# Side-chain substitutions in a minibinder against S-adenosylmethionine decarboxylase

The surface covered by the binder is mostly β-sheet, an expanse of aliphatic and aromatic side chains bordered by loops and charged residues. It belongs to S-adenosylmethionine decarboxylase from Pseudomonadota, and the 72-residue minibinder lays two helices across it. Every structure and binding outcome here is computed, and none is measured.

Target sequence: MKNLAPEVFRQRLLIEGKYEIEVHVETVHQFFDALLSGLEANAAGDAIVNSSIGQGKPENQGIEAFIPLIESGVALYTWELSGFISLIIYTCKAFDENKALKIVEEFFQLSQMEFKSF

Starting binder sequence: GEEVEFSPKAKRYMASFLEIASIMLENGGLSLDEAKHMAAFMTNAVLSDKKVKKAMQSVLFKELEKIYKENQ

Modelled complex:
Amino acid sequence: MKNLAPEVFRQRLLIEGKYEIEVHVETVHQFFDALLSGLEANAAGDAIVNSSIGQGKPENQGIEAFIPLIESGVALYTWELSGFISLIIYTCKAFDENKALKIVEEFFQLSQMEFKSF
Amino acid sequence: GEEVEFSPKAKRYMASFLEIASIMLENGGLSLDEAKHMAAFMTNAVLSDKKVKKAMQSVLFKELEKIYKENQ
Repeated sequence: MKNLAPEVFRQRLLIEGKYEIEVHVETVHQFFDALLSGLEANAAGDAIVNSSIGQGKPENQGIEAFIPLIESGVALYTWELSGFISLIIYTCKAFDENKALKIVEEFFQLSQMEFKSF
Repeated sequence: GEEVEFSPKAKRYMASFLEIASIMLENGGLSLDEAKHMAAFMTNAVLSDKKVKKAMQSVLFKELEKIYKENQ
């Protein structure tokens, strides 16, 4: 993959899991607040959080969300019927990955969790 | 003209958005269409100029298609 901005530090953590709570638009806003507070990160703009009817396919229903950070952000998808979440924390500043994993796991009450650092 | 020059800040966002979408495509189980939609979603979240948004989305879509092809 071509690095379009080689002069800038990047830290990236992909987290996926199966969640046990109900997740709505406000839930994701609360999650972003908890995550950024816990990682001592500051948003560079408002979070955008949308629910989707999955183009009439129930298996694709869920939340799509993004909160911008400085030239980076946190992107998140949920699939409501499967209780599946996929998110990436992408920052230009170092953050504690073990703390991030704990915040995500505890907030969504994940019964299964996989992660990969880049 | 039709060519858009990206500012250094826009280039840094574009690099980040490409990596976010491509990681989720390659590792996170997103389809190519879902990765493109997220890339468009992210550009719309941080950019207001229609020409700049369209140009960035075009670059991101092309690069995601290339990544997808290379991994088949």

Each round alters the current lead, initially the starting binder, and is judged against it. All substitutions are in the binder.

## Round 1: Y13F

Y13, in helix 1, rests against target E71 and hydrogen-bonds to the backbone of target L69 and E71. With phenylalanine here, predicted affinity decreases sharply, and the lead is unchanged. The variant has no reliable modelled pose. Since only the hydroxyl is removed, its hydrogen bonds probably help anchor the helix.

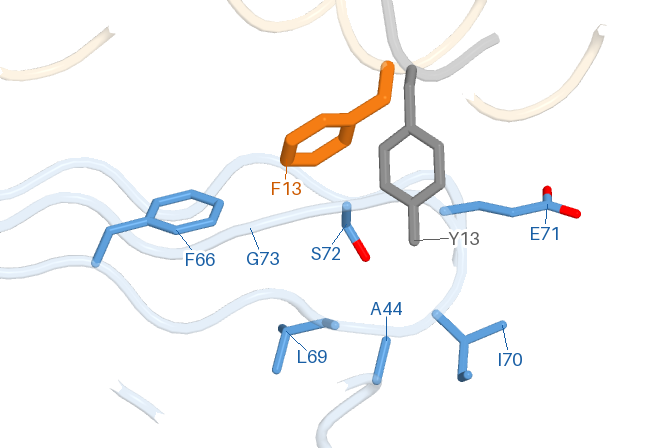
Y13F beside target L69, I70 and E71, with the old side chain gray, the new one orange and target residues blue. Dashes in these pictures mark polar contacts in a single prediction; the description keeps to bonds found in a majority of the models.

## Round 2: E34Q

E34, in helix 2, forms a hydrogen bond with target Y77 that involves the backbone. Glutamine is predicted to improve binding, and this variant becomes the lead. Q34 retains the bond and also lies against Y77, perhaps because a neutral amide is easier than a carboxylate to bury beside an aromatic ring.

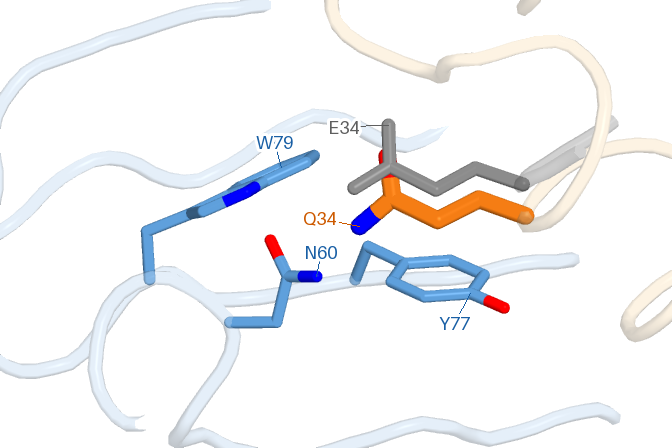
E34Q with target N60, Y77 and W79.

## Round 3: V46D

V46, in helix 2, makes a nonpolar contact with target P68. The aspartate variant ranks far worse and is discarded. No dependable pose emerges, plausibly because the charge sheds water without finding a partner on the proline ring.

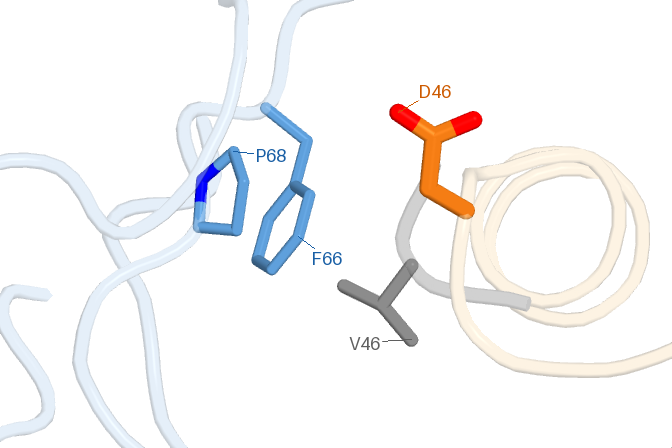
V46D, overlaid on the earlier design's pose, near target F66 and P68.

## Round 4: Y13Q

Glutamine replaces the tyrosine that bonds to the backbone of target L69 and E71. Predicted binding is weaker, so Y13 stays. Q13 still touches E71 but makes neither hydrogen bond, suggesting that a polar group needs the tyrosine's reach and geometry.

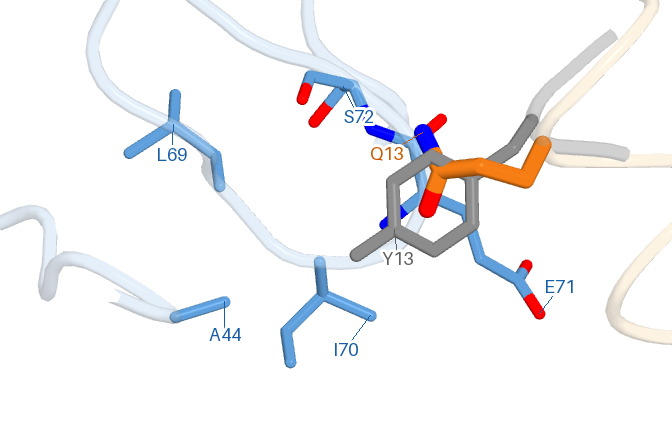
Y13Q beside target L69, I70 and E71.

## Round 5: E19R

In the current lead, E19 of helix 1 forms salt bridges with target R10 and R12, hydrogen-bonds to target Y90, and contacts both Y90 and target M1. Arginine is predicted to impair binding severely and is rejected. The complex cannot be modelled with confidence, and repulsion from the two target arginines is a likely cause.

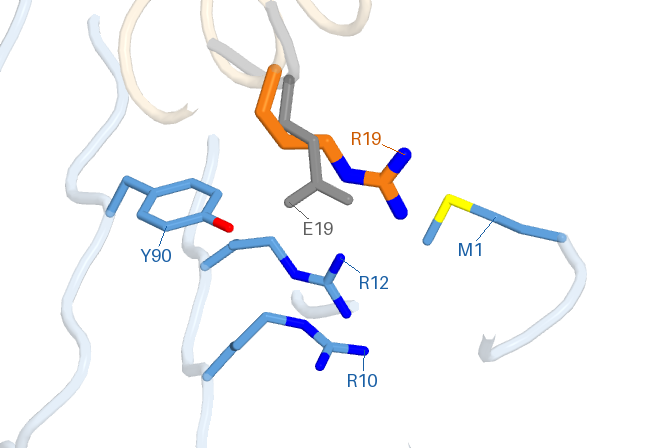
E19R among target M1, R10, R12 and Y90.

## Round 6: A15W and F17H

Both positions lie in helix 1, where A15 meets target L4 and F17 meets target F66. Predicted affinity decreases with the pair, and neither is retained. W15 only grazes target L4 and Y90, H17 scarcely reaches F66, and binder H37 loses contact with target E64. Poorer aromatic packing at position 17 may contribute, but the two effects cannot be separated.

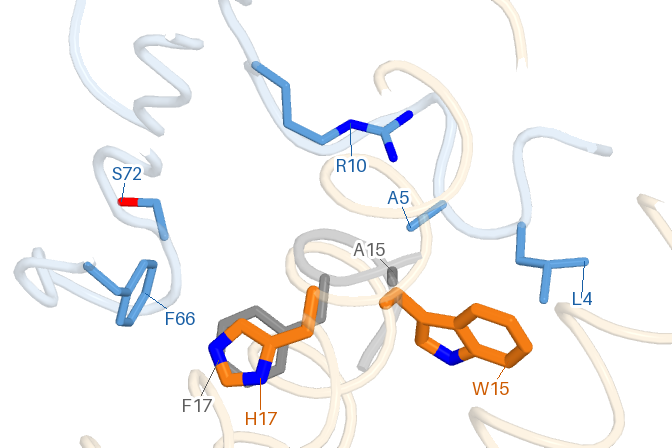
A15W and F17H with target L4, R10 and F66.

## Round 7: E19K

Lysine takes the place of the glutamate paired with target R10 and R12. The variant ranks much worse, and E19 remains. Again there is no trustworthy pose, which suggests that the difficulty is positive charge, whatever the shape of the side chain.

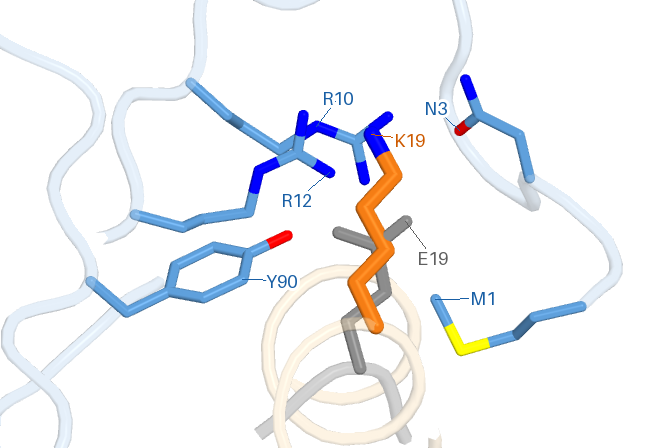
E19K, overlaid on the earlier design's pose, near target R10, R12 and Y90.

## Round 8: L18G

L18, in helix 1, only brushes target L4. Glycine leaves predicted binding essentially unchanged, and the lead stands. G18 has no persistent target contact, so the leucine apparently adds little to the interface.

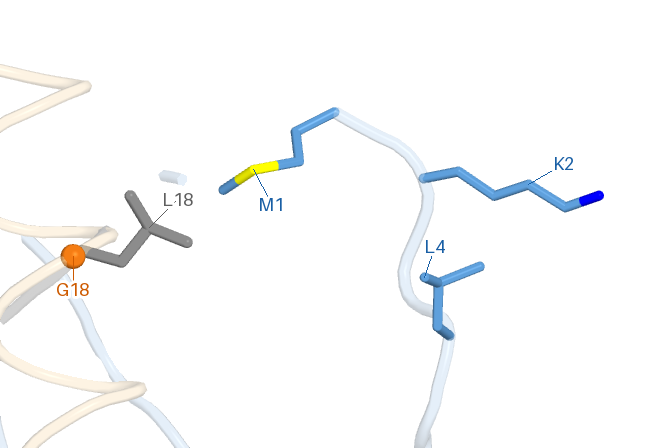
L18G near target M1, K2 and L4.

## Round 9: Y13K

Lysine is substituted for Y13, the hydrogen-bond partner of the target backbone at L69 and E71. This is predicted to impair binding and is not adopted. Despite its opposite charge, K13 hardly touches E71, and binder K9 loses its contact there. All three replacements remove the phenolic hydroxyl, although the contacts do not explain why phenylalanine fares worst.

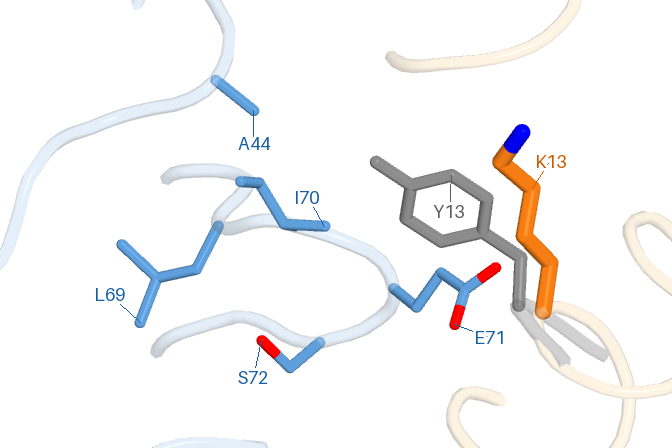
Y13K beside target L69, I70 and E71.

## Round 10: N27Y

N27, at the end of helix 1, lies against target F118. Predicted affinity increases with tyrosine, which is carried forward. Y27 contacts both target K116 and F118, and its ring probably covers more nonpolar surface than the short amide can.

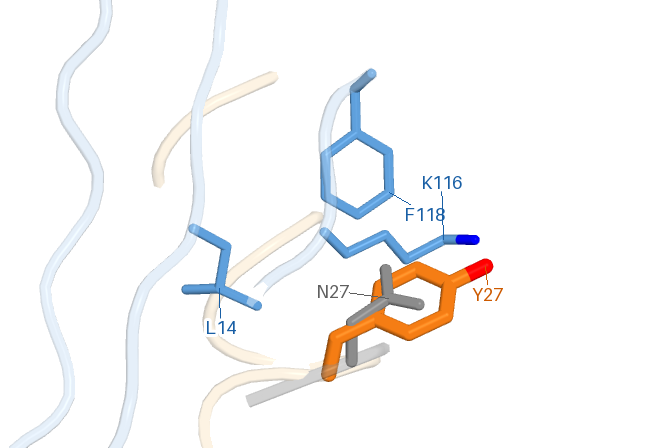
N27Y with target L14, K116 and F118.

## Round 11: S16A and M24I

In helix 1, S16 hydrogen-bonds to the backbone of target E71 and touches target Y90, while M24 lies over target S86, L87 and I88. The double variant ranks worse and is set aside.

A16 keeps the Y90 contact without the hydrogen bond, and I24 meets target Y77 instead of methionine's partners. Binder M38 gains contact with target E64, but binder G28 loses its backbone hydrogen bond with target S86, and binder Q34 no longer packs against Y77. Either the missing hydroxyl or the shorter, branched side chain could be responsible.

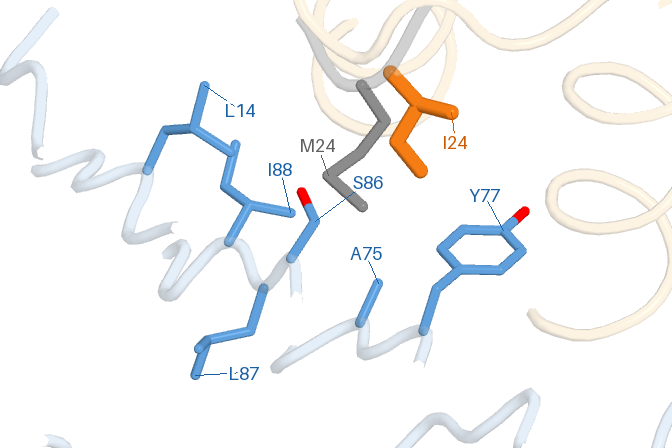
M24I with target Y77, S86, L87 and I88.

## Round 12: A15M

A15 of helix 1, in contact with target L4, becomes methionine. The prediction is about level, so alanine stays. M15 reaches target R10 as well as L4, but these peripheral contacts seem to be worth little.

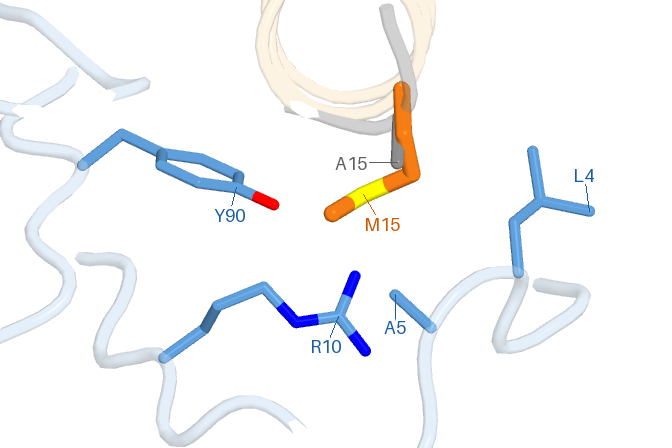
A15M near target L4, A5, R10 and Y90.

## Round 13: F41L

F41, in helix 2, spans target I48, N50, E64, A65 and F66. With leucine, predicted binding is stronger, giving a new lead. L41 keeps only I48, E64 and F66, while binder M24 gains contact with target A75. The smaller side chain may let the helices settle more closely onto the sheet.

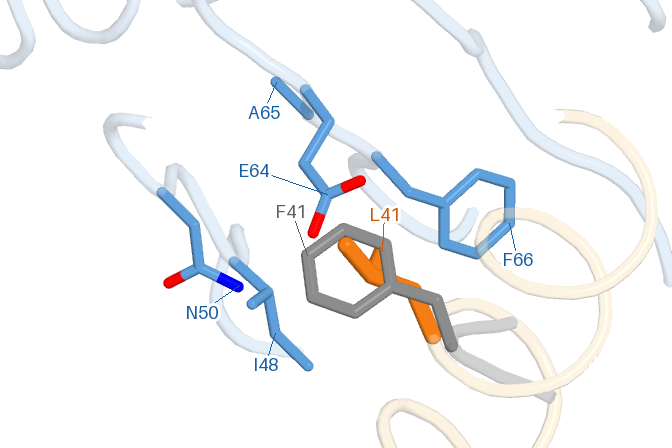
F41L over target I48, N50, E64, A65 and F66.

## Round 14: S48K

Binder S48 sits in a loop and has no lasting target contact. Lysine makes no appreciable difference to predicted affinity and is not kept. K48 is equally detached, which probably accounts for the tolerance.

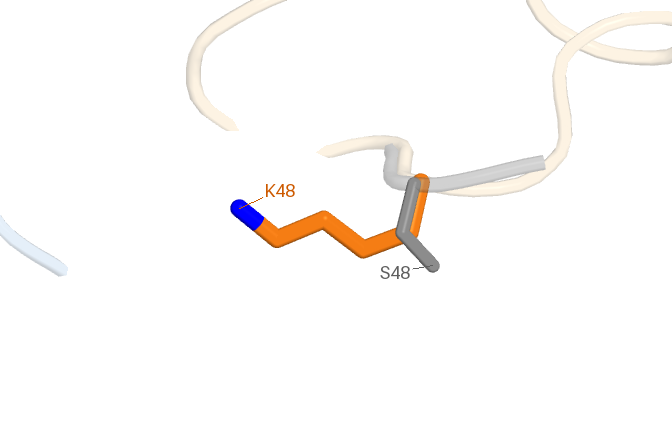
S48K, with no target residue near enough to be drawn.

## Round 15: E19N and I23V

In helix 1, E19 now forms a salt bridge with target R12 and both touches and hydrogen-bonds to target Y90; I23 contacts target L14, I88 and F118. Predicted affinity decreases markedly, and both substitutions are dropped.

N19 still touches Y90 without bonding to it, and its link to R12 is reduced to a hydrogen bond. V23 keeps the isoleucine's partners. Loss of the negative charge would fit the earlier results at position 19, but a cost from the smaller valine cannot be excluded.

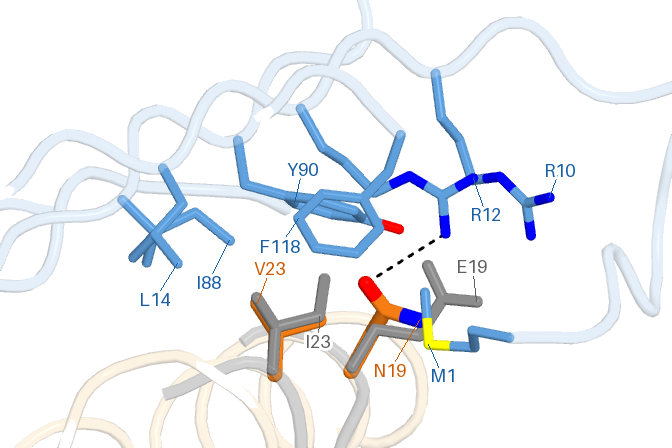
E19N and I23V with target R12, L14, I88, Y90 and F118.

## Round 16: H37R and N44E

In helix 2, H37 has only marginal contact with target E64, as does N44 with target I48. Together the substitutions are predicted to improve binding, and both enter the lead. R37 forms a salt bridge with E64 and reaches target Q55, while E44 sits more firmly against I48. The longer side chains may each help, but neither is tested alone.

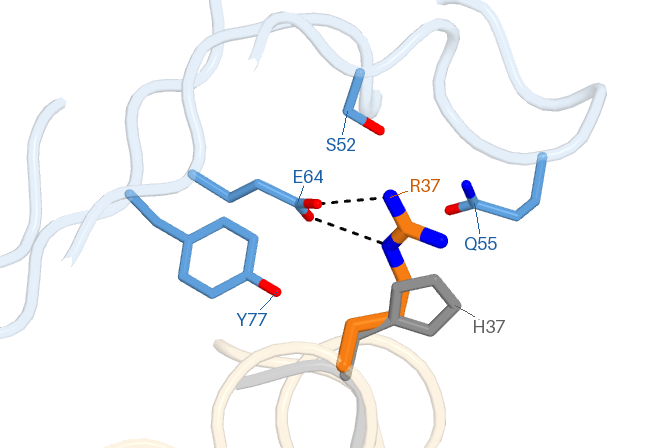
H37R with target S52, Q55, E64 and Y77.

## Round 17: A15L

In the current lead, A15 of helix 1 has no consistent target contact. The leucine variant ranks about the same, and alanine is retained. L15 touches target L4, so added contact here again appears to bring little.

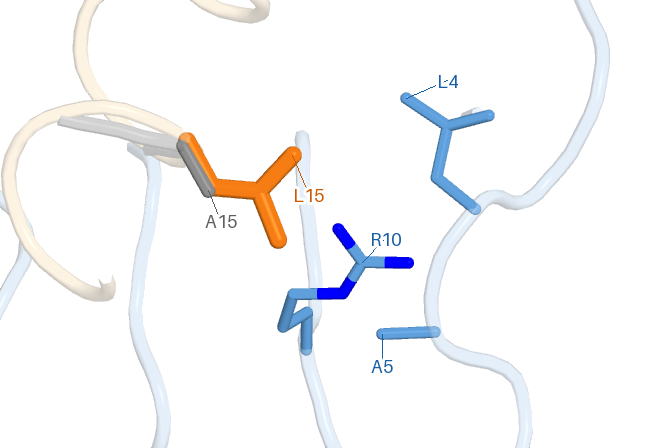
A15L near target L4, A5 and R10.

## The final design

The best design is the lead from round 16, carrying N27Y, E34Q, H37R, F41L and N44E. Its predicted binding is far stronger than that of the starting binder, and its interface is modelled with confidence.

Final binder sequence: GEEVEFSPKAKRYMASFLEIASIMLEYGGLSLDQAKRMAALMTEAVLSDKKVKKAMQSVLFKELEKIYKENQ

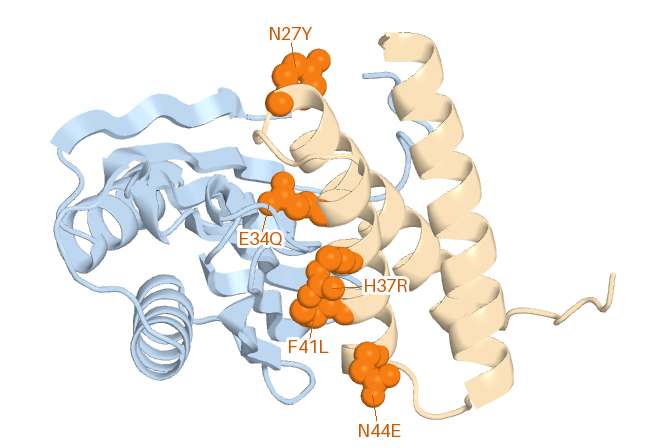
The final complex, with the target pale blue, the binder pale orange and side chains that differ from the start as orange spheres.

## What the target favors

The predictions favor two polar anchors on helix 1: tyrosine at binder position 13, bonding to the backbone of target L69 and E71, and glutamate at 19, facing target R10, R12 and Y90. Binder S16, F17, I23 and M24 also seem worth preserving, though each is altered only in a pair.

Across the sheet and its edges, they favor tyrosine at binder position 27 against target K116 and F118, glutamine at 34 beside target Y77, leucine over phenylalanine at 41 near target F66, and nonpolar valine at 46 against target P68. Binder R37 and E44, facing target E64 and I48 respectively, are supported only jointly.

The changes to avoid are loss of the tyrosine at binder position 13, positive charge at 19 and aspartate at 46. The single substitutions at binder positions 15, 18 and 48 leave predicted binding about the same.